Q: The starting design is a nanobody against a CheW-like domain-containing protein from Actinomycetota.

The target sequence is MPTLAGMQSLDAGPPVEVVNLTPHVVCLLGGELAVEVPPSGPPARVVLRPDIADGVVRVGPLVVPLKRTAASPVVVGVPESRPGVLFIVARAVAEALPERNDLVYPHDTVRDAGGRVVGCRSLARPAVAGGG

The starting nanobody is EVKLVESGGGLVQPGGSLRLSCAASGFLVGDSFMGWYRQTPGKQRDLVADIESSGKTYYGDSVKGRFTISRDNTKNTVYLQMNSLKPEDTAVYYCAASDDWRTDFPYWGQGTQVTVSS

The two are predicted to dock like this:
Amino acid sequence: MPTLAGMQSLDAGPPVEVVNLTPHVVCLLGGELAVEVPPSGPPARVVLRPDIADGVVRVGPLVVPLKRTAASPVVVGVPESRPGVLFIVARAVAEALPERNDLVYPHDTVRDAGGRVVGCRSLARPAVAGGG
Amino acid sequence: EVKLVESGGGLVQPGGSLRLSCAASGFLVGDSFMGWYRQTPGKQRDLVADIESSGKTYYGDSVKGRFTISRDNTKNTVYLQMNSLKPEDTAVYYCAASDDWRTDFPYWGQGTQVTVSS
């Protein structure tokens, strides 16, 4: 856990448990402090469903294939919500489960001199449409 | 599976413009970290530009202000608009993709040649 020295200007409340469901170490950067969150196991992921043939339709002289597409992706590897726990996932996973407020993704990426992402300064979650 | 196909390369005079396209299949570009790299013979691939799933972009110093990365999620395609081209931009340009937030790109296209000469 980081020391409270980096948090002395703002009250962040009590520490939360952060569980990393990505395949890589997530390095959280704050001022002079860094916290590495190693992967906790198999990553959460989005699985795309293929189009399904659904017959044909006739439009004048033309016979047009009809397809059924996935209405939404399938998400695997996301545990049930637990009090005091945030899960780090890829943005695609968080976007696929917008009713979950406990799914966060690395945000405000930090790069080295070669342009490689080496960490992030924040954790974000999808925008909410308002009340409800 | 994951497939990336670049197009739009060619021969162009200095000061000219070219637009590269990268058509993706097997994943959604809008949910992915996408990049363009370039390589001259005998050298490592150099970062040209990338675009995070958030839409945040990053450019290599030698192309900043001249090149623009963008994407069209409805066509599942990423673009590189190259303006004010110089002979040093001559290279094979590769599209790259990752399904996570890092720039560790496991997926690459076959490349498209860009040649800038008078």

Numbering runs sequentially along each chain, without an antibody scheme. How does the binder sit?

A: All three binding loops take part. In CDR1, L28, D31 and F33 rest against target L48, A92 and V117, respectively. In CDR2, D50, E52 and Y58 gather around target R111. CDR3 stretches from target H24 to V117, with W101 on a largely nonpolar patch. These structures are computed rather than measured, and each edit's effect is inferred from a score for the predicted interface.

Q: What happens in the first step, S53→M in CDR2?

A: S53 only grazes target R91. The variant is inferior by the score, so the start remains the running best. No reliable pose emerges, and the longer side chain may be hard to accommodate here.

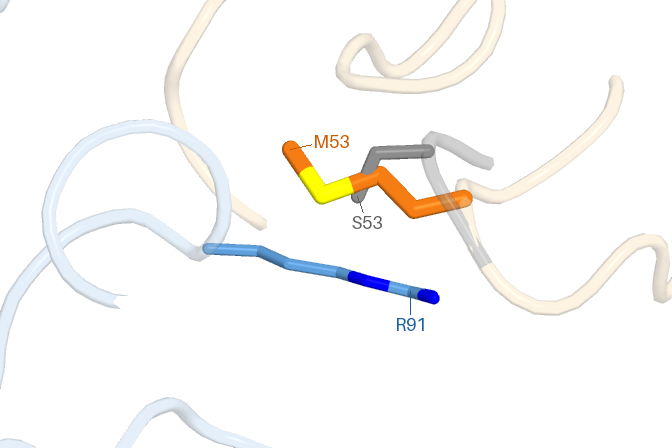
S53→M beside target R91, with the old side chain in gray, the new one in orange and target residues in blue. Here and below, any dashes link polar atoms that lie close in one sampled model; the text counts only contacts that most of the models share.

Q: What about D50→L together with D104→E?

A: D50 forms a salt bridge with target R111, while D104 in CDR3 just brushes target H24. The pair is predicted to be harmful and is dropped. The binder's placement becomes uncertain. Leucine cannot pair with arginine's positive charge, a plausible cause, though the edits are not separated.

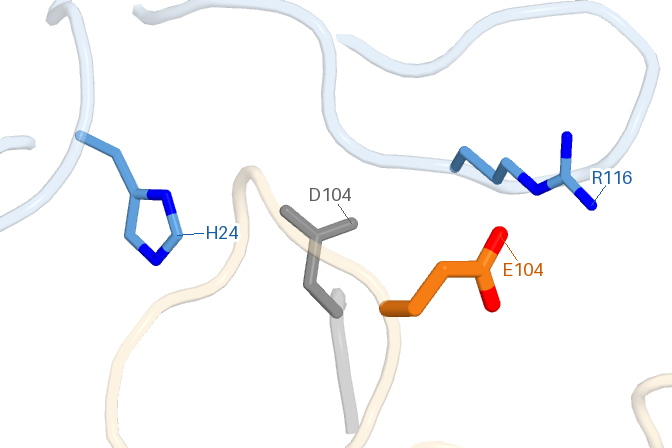
D104→E near target H24 and R116, with the variant laid onto the earlier pose.

Q: And D100→R in CDR3?

A: D100 lies against target H24 and hydrogen-bonds to it. Arginine makes a poorer predicted binder and is not kept. There is no dependable pose to inspect, but a long, positive side chain may fit badly where a short one meets the histidine.

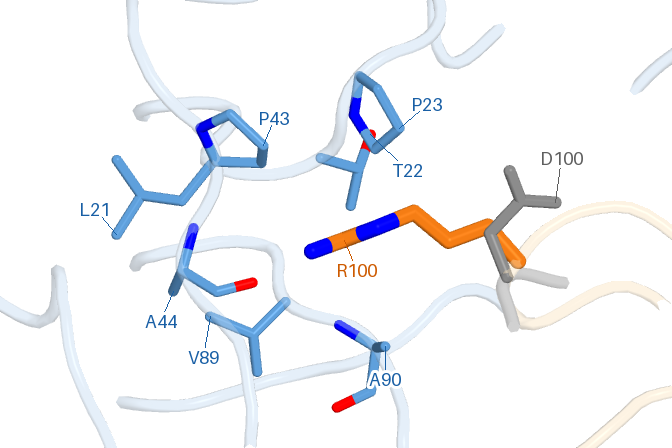
D100→R overlaid on the earlier pose, near target T22, P23 and A90.

Q: How do D50→T and D100→S fare together?

A: These aspartates supply the salt bridge to target R111 and the hydrogen bond to target H24. By the score, the variant is inferior to the running best, which stays. It has no convincing pose. Short, neutral hydroxyl side chains may fail to replace one or both interactions.

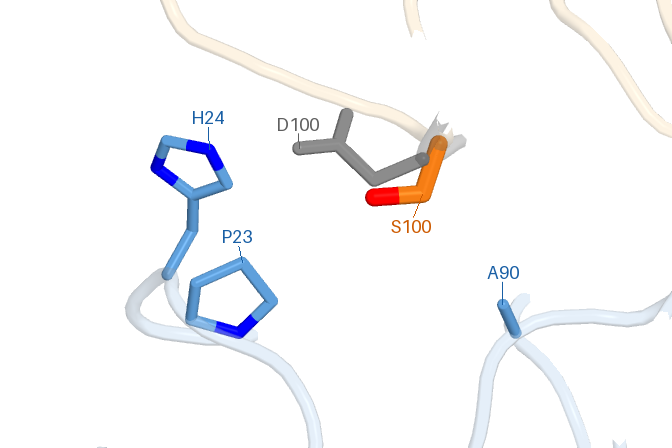
D100→S on the earlier pose, with target P23, H24 and A90.

Q: What if the charge stays, with D50→E alone?

A: This lengthens the acid paired with target R111 by one carbon. The edit is predicted to be harmful, so aspartate stays. The complex is not confidently placed, but the result suggests that the charge's position matters as well as its sign.

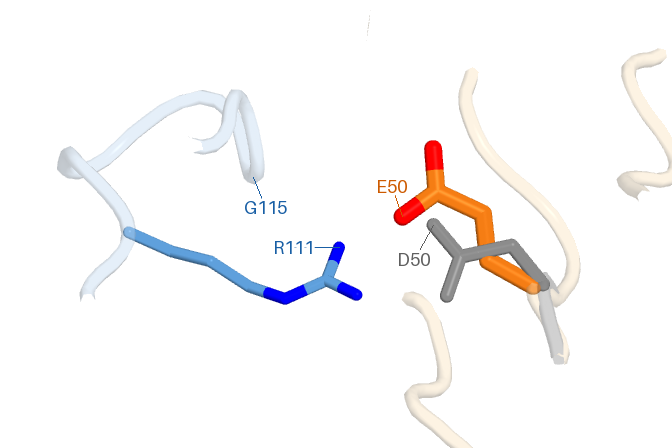
D50→E superimposed on the earlier pose, beside target R111 and G115.

Q: What comes of D100→N with T103→N?

A: D100 hydrogen-bonds to target H24, and T103 touches target V117 and bonds to its backbone. The variant is a far better predicted binder and becomes the running best.

N100 lies against target P23 and H24, and N103 bonds to the backbone of both G115 and V117. Binder W101 also reaches target T22, while binder R102 settles against target V117 and shifts its backbone bond there from V25. Asparagine's neutral amide both donates and accepts hydrogen bonds, which may help CDR3 fit these target loops. Neither edit can be credited alone.

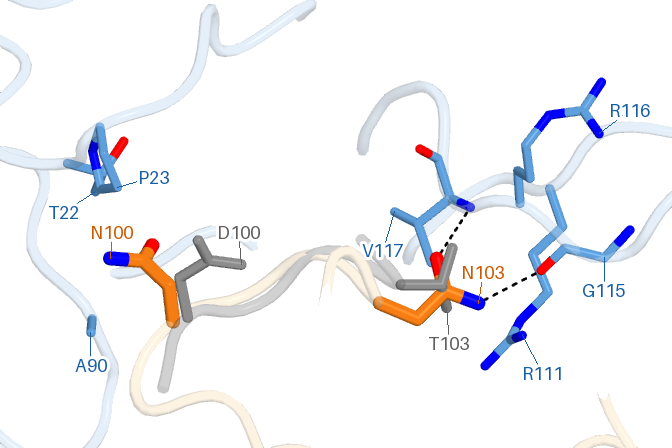
D100→N and T103→N among target residues including P23, G115 and V117.

Q: From there, what do Y58→F and R102→Y do?

A: Y58 leans on target R111 and G115. R102 touches target H24 and V117, bonding to the latter's backbone. The pair is predicted to be very harmful and is set aside.

F58 keeps the same neighbours, as does Y102, but the latter bonds to the backbone of target V25 instead. Binder F33 loses target V117, and binder N103 loses its bond to target G115. Either the missing hydroxyl at 58 or the new ring at 102 could be loosening the hold on that target loop.

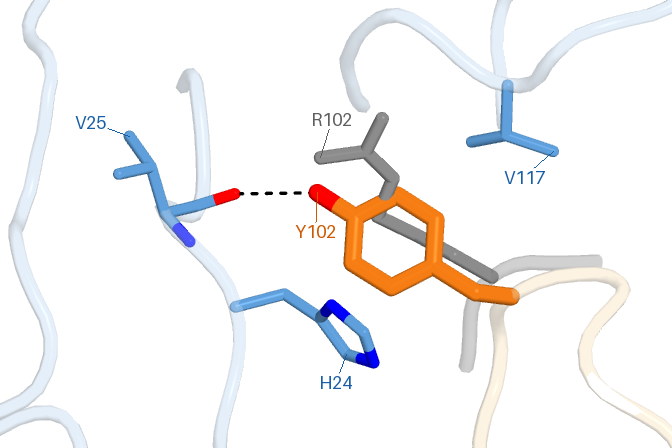
R102→Y with target H24, V25 and V117.

Q: How about D31→L in CDR1?

A: In the running best, D31 sits against A92 and E95 on a target helix. Leucine is superior by the score and is carried forward. It keeps both contacts and adds target R91. It probably relieves repulsion from E95 while offering a nonpolar surface to the alanine and the carbon stems of its charged neighbours.

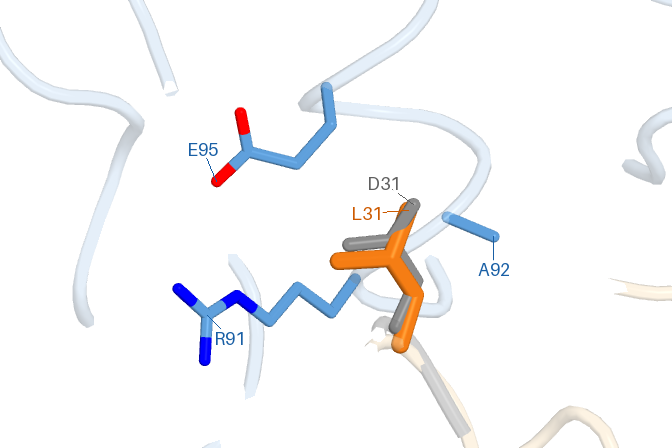
D31→L with target R91, A92 and E95.

Q: What happens with W101→M and N103→L?

A: W101 spans target T22, V26, P106, V117 and G119, while N103 bonds to the backbone of target G115 and V117. This step gives a poorer predicted binder, and neither edit stays.

M101 touches target P106, T109, V117 and C120, but L103 finds no lasting partner. Binder F33 moves from target V117 to T109, binder D99 meets target A90, and binder K56 and R102 lose their bonds to the target backbone. Leucine's side chain cannot hydrogen-bond, which may explain part of the loss.

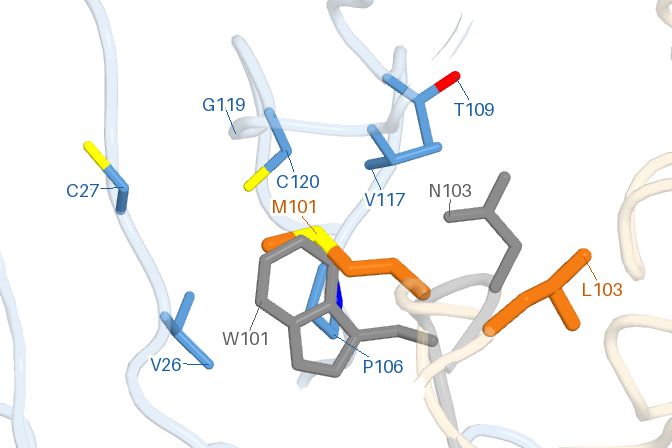
W101→M and N103→L amid target residues including P106, T109, V117 and C120.

Q: And W101→V by itself?

A: This replaces the same broad ring, lying between target T22 and G119, with a small branched side chain. The edit is predicted to be harmless but brings no clear gain, so the running best keeps tryptophan.

V101 touches target T22, H24, A90 and P106. Binder R102 loses its bond to target V117, and binder D104 leaves target H24. The contacts do not readily explain the tie, though a smaller nonpolar residue may suffice here.

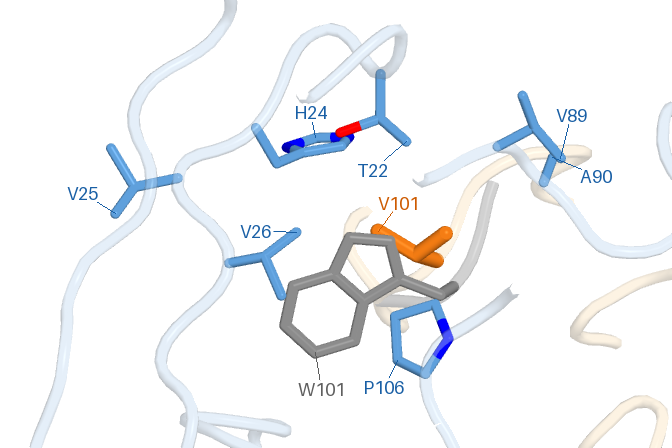
W101→V with nearby target residues, including T22, H24, A90 and P106.

Q: What do F33→D and D104→H do?

A: F33 rests on target V117, and D104 on target H24. The variant is far inferior by the score and is discarded. No trustworthy pose results. Putting a charge in place of an aromatic ring beside valine is probably costly, although the histidine may contribute.

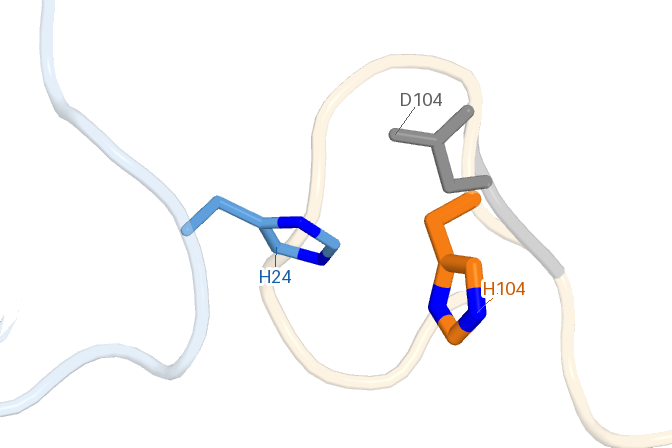
D104→H beside target H24, with the variant placed on the earlier pose.

Q: How does R102→Y fare when paired with D104→T?

A: Both original residues touch target H24. R102 also contacts target V117, bonds to its backbone and lies near the similarly charged R116. The variant is about level by the score, leaving the running best unchanged.

Y102 lies against target P23, H24 and V117, while T104 scarcely reaches R116. Added packing and less repulsion may offset the lost hydrogen bond. This casts suspicion on Y58→F in the earlier pairing, though the two variants also differ at positions 31 and 104.

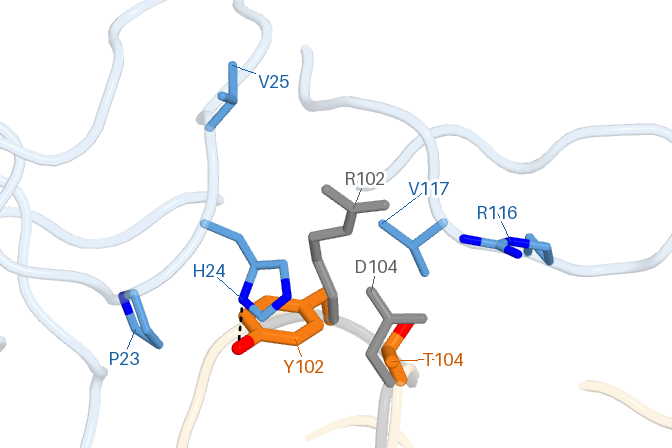
R102→Y and D104→T with target P23, H24, V25, R116 and V117.

Q: What about E52→K with N103→R?

A: E52 hydrogen-bonds to target T109 and forms a salt bridge with R111, and N103 holds the backbone of target G115 and V117. Together the edits make a much poorer predicted binder and are left behind. The pose is unresolved. Both add positive charge near target arginines, so repulsion may compound the loss of bonds.

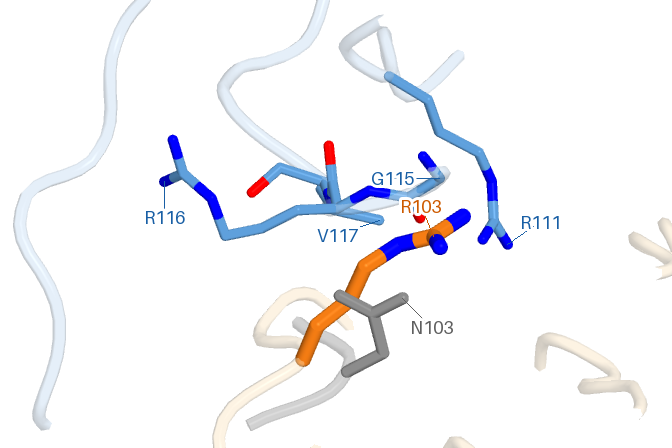
N103→R laid onto the earlier pose, near target R111, G115, R116 and V117.

Q: And E52→F with N100→D?

A: E52 again starts against target T109 and R111, while N100 touches target P23 and hydrogen-bonds to H24. This combination is predicted to be very harmful, and the running best stands. No placement is convincing. Phenylalanine cannot form the salt bridge, and aspartate undoes half of the earlier asparagine pair, so either could be responsible.

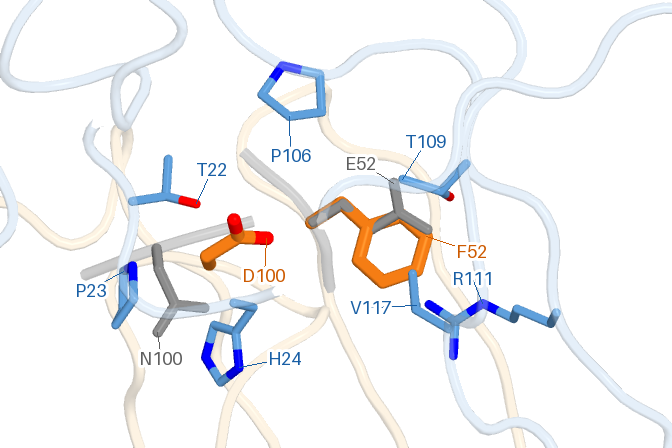
E52→F and N100→D on the earlier pose, with target residues including P23, H24, T109 and R111.

Q: What does Y58→R do?

A: Y58 lies against target R111 and G115, and in the running best also bonds to the G115 backbone. By the score, arginine is far inferior, so tyrosine stays. The variant lacks a reliable pose, but losing the ring and placing a positive charge beside R111 are likely causes.

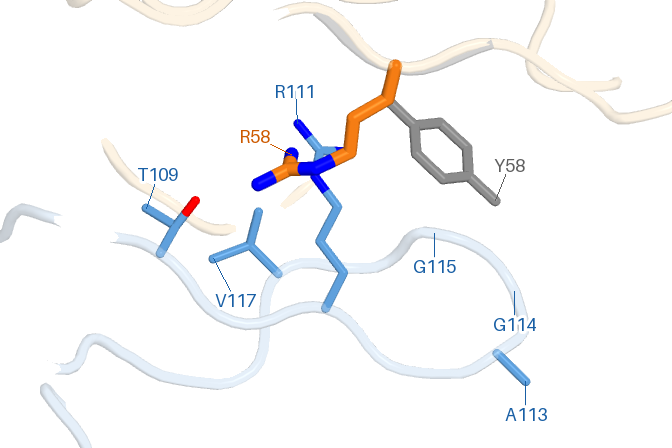
Y58→R overlaid on the earlier pose, near target T109, R111 and G115.

Q: Which design is best overall?

A: The one carrying D31→L, D100→N and T103→N. It is a far better predicted binder than the start, although its modelled interface is only moderately confident.

Its sequence is EVKLVESGGGLVQPGGSLRLSCAASGFLVGLSFMGWYRQTPGKQRDLVADIESSGKTYYGDSVKGRFTISRDNTKNTVYLQMNSLKPEDTAVYYCAASDNWRNDFPYWGQGTQVTVSS

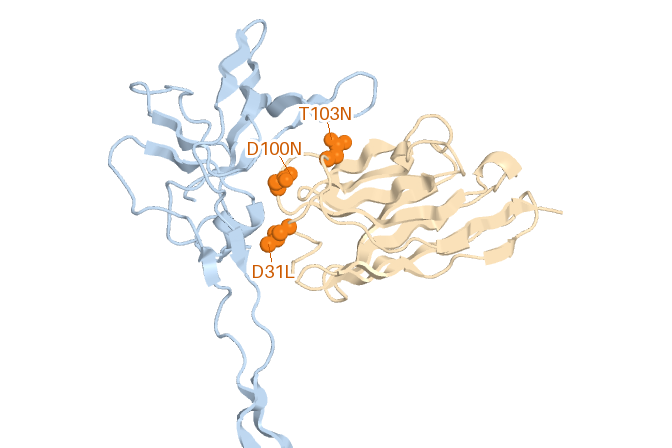
The whole final complex, with the target in pale blue, the binder in pale orange and side chains that differ from the start as orange spheres.

Q: So what does this target want from a binder?

A: Around target R111, the predictions favor two acids and a tyrosine: binder D50, E52 and Y58. Even glutamate is a poorer choice at 50, while the evidence for E52 comes only from paired edits. Against the target helix at R91, A92 and E95, they prefer leucine to aspartate at binder position 31.

In CDR3, they favor short, neutral amides, taken as a pair: N100 beside target P23 and H24, and N103 along the backbone of target G115 and V117. Binder F33 and W101 supply nonpolar contact around target V117. There is some freedom, since valine is tolerated at 101, and tyrosine at 102 alongside threonine at 104.

The predictions argue against arginine at binder positions 58 and 100, and methionine at 53. Less directly, they discourage removing either acid facing target R111, putting a charge at binder position 33, or replacing binder N103 with leucine or arginine.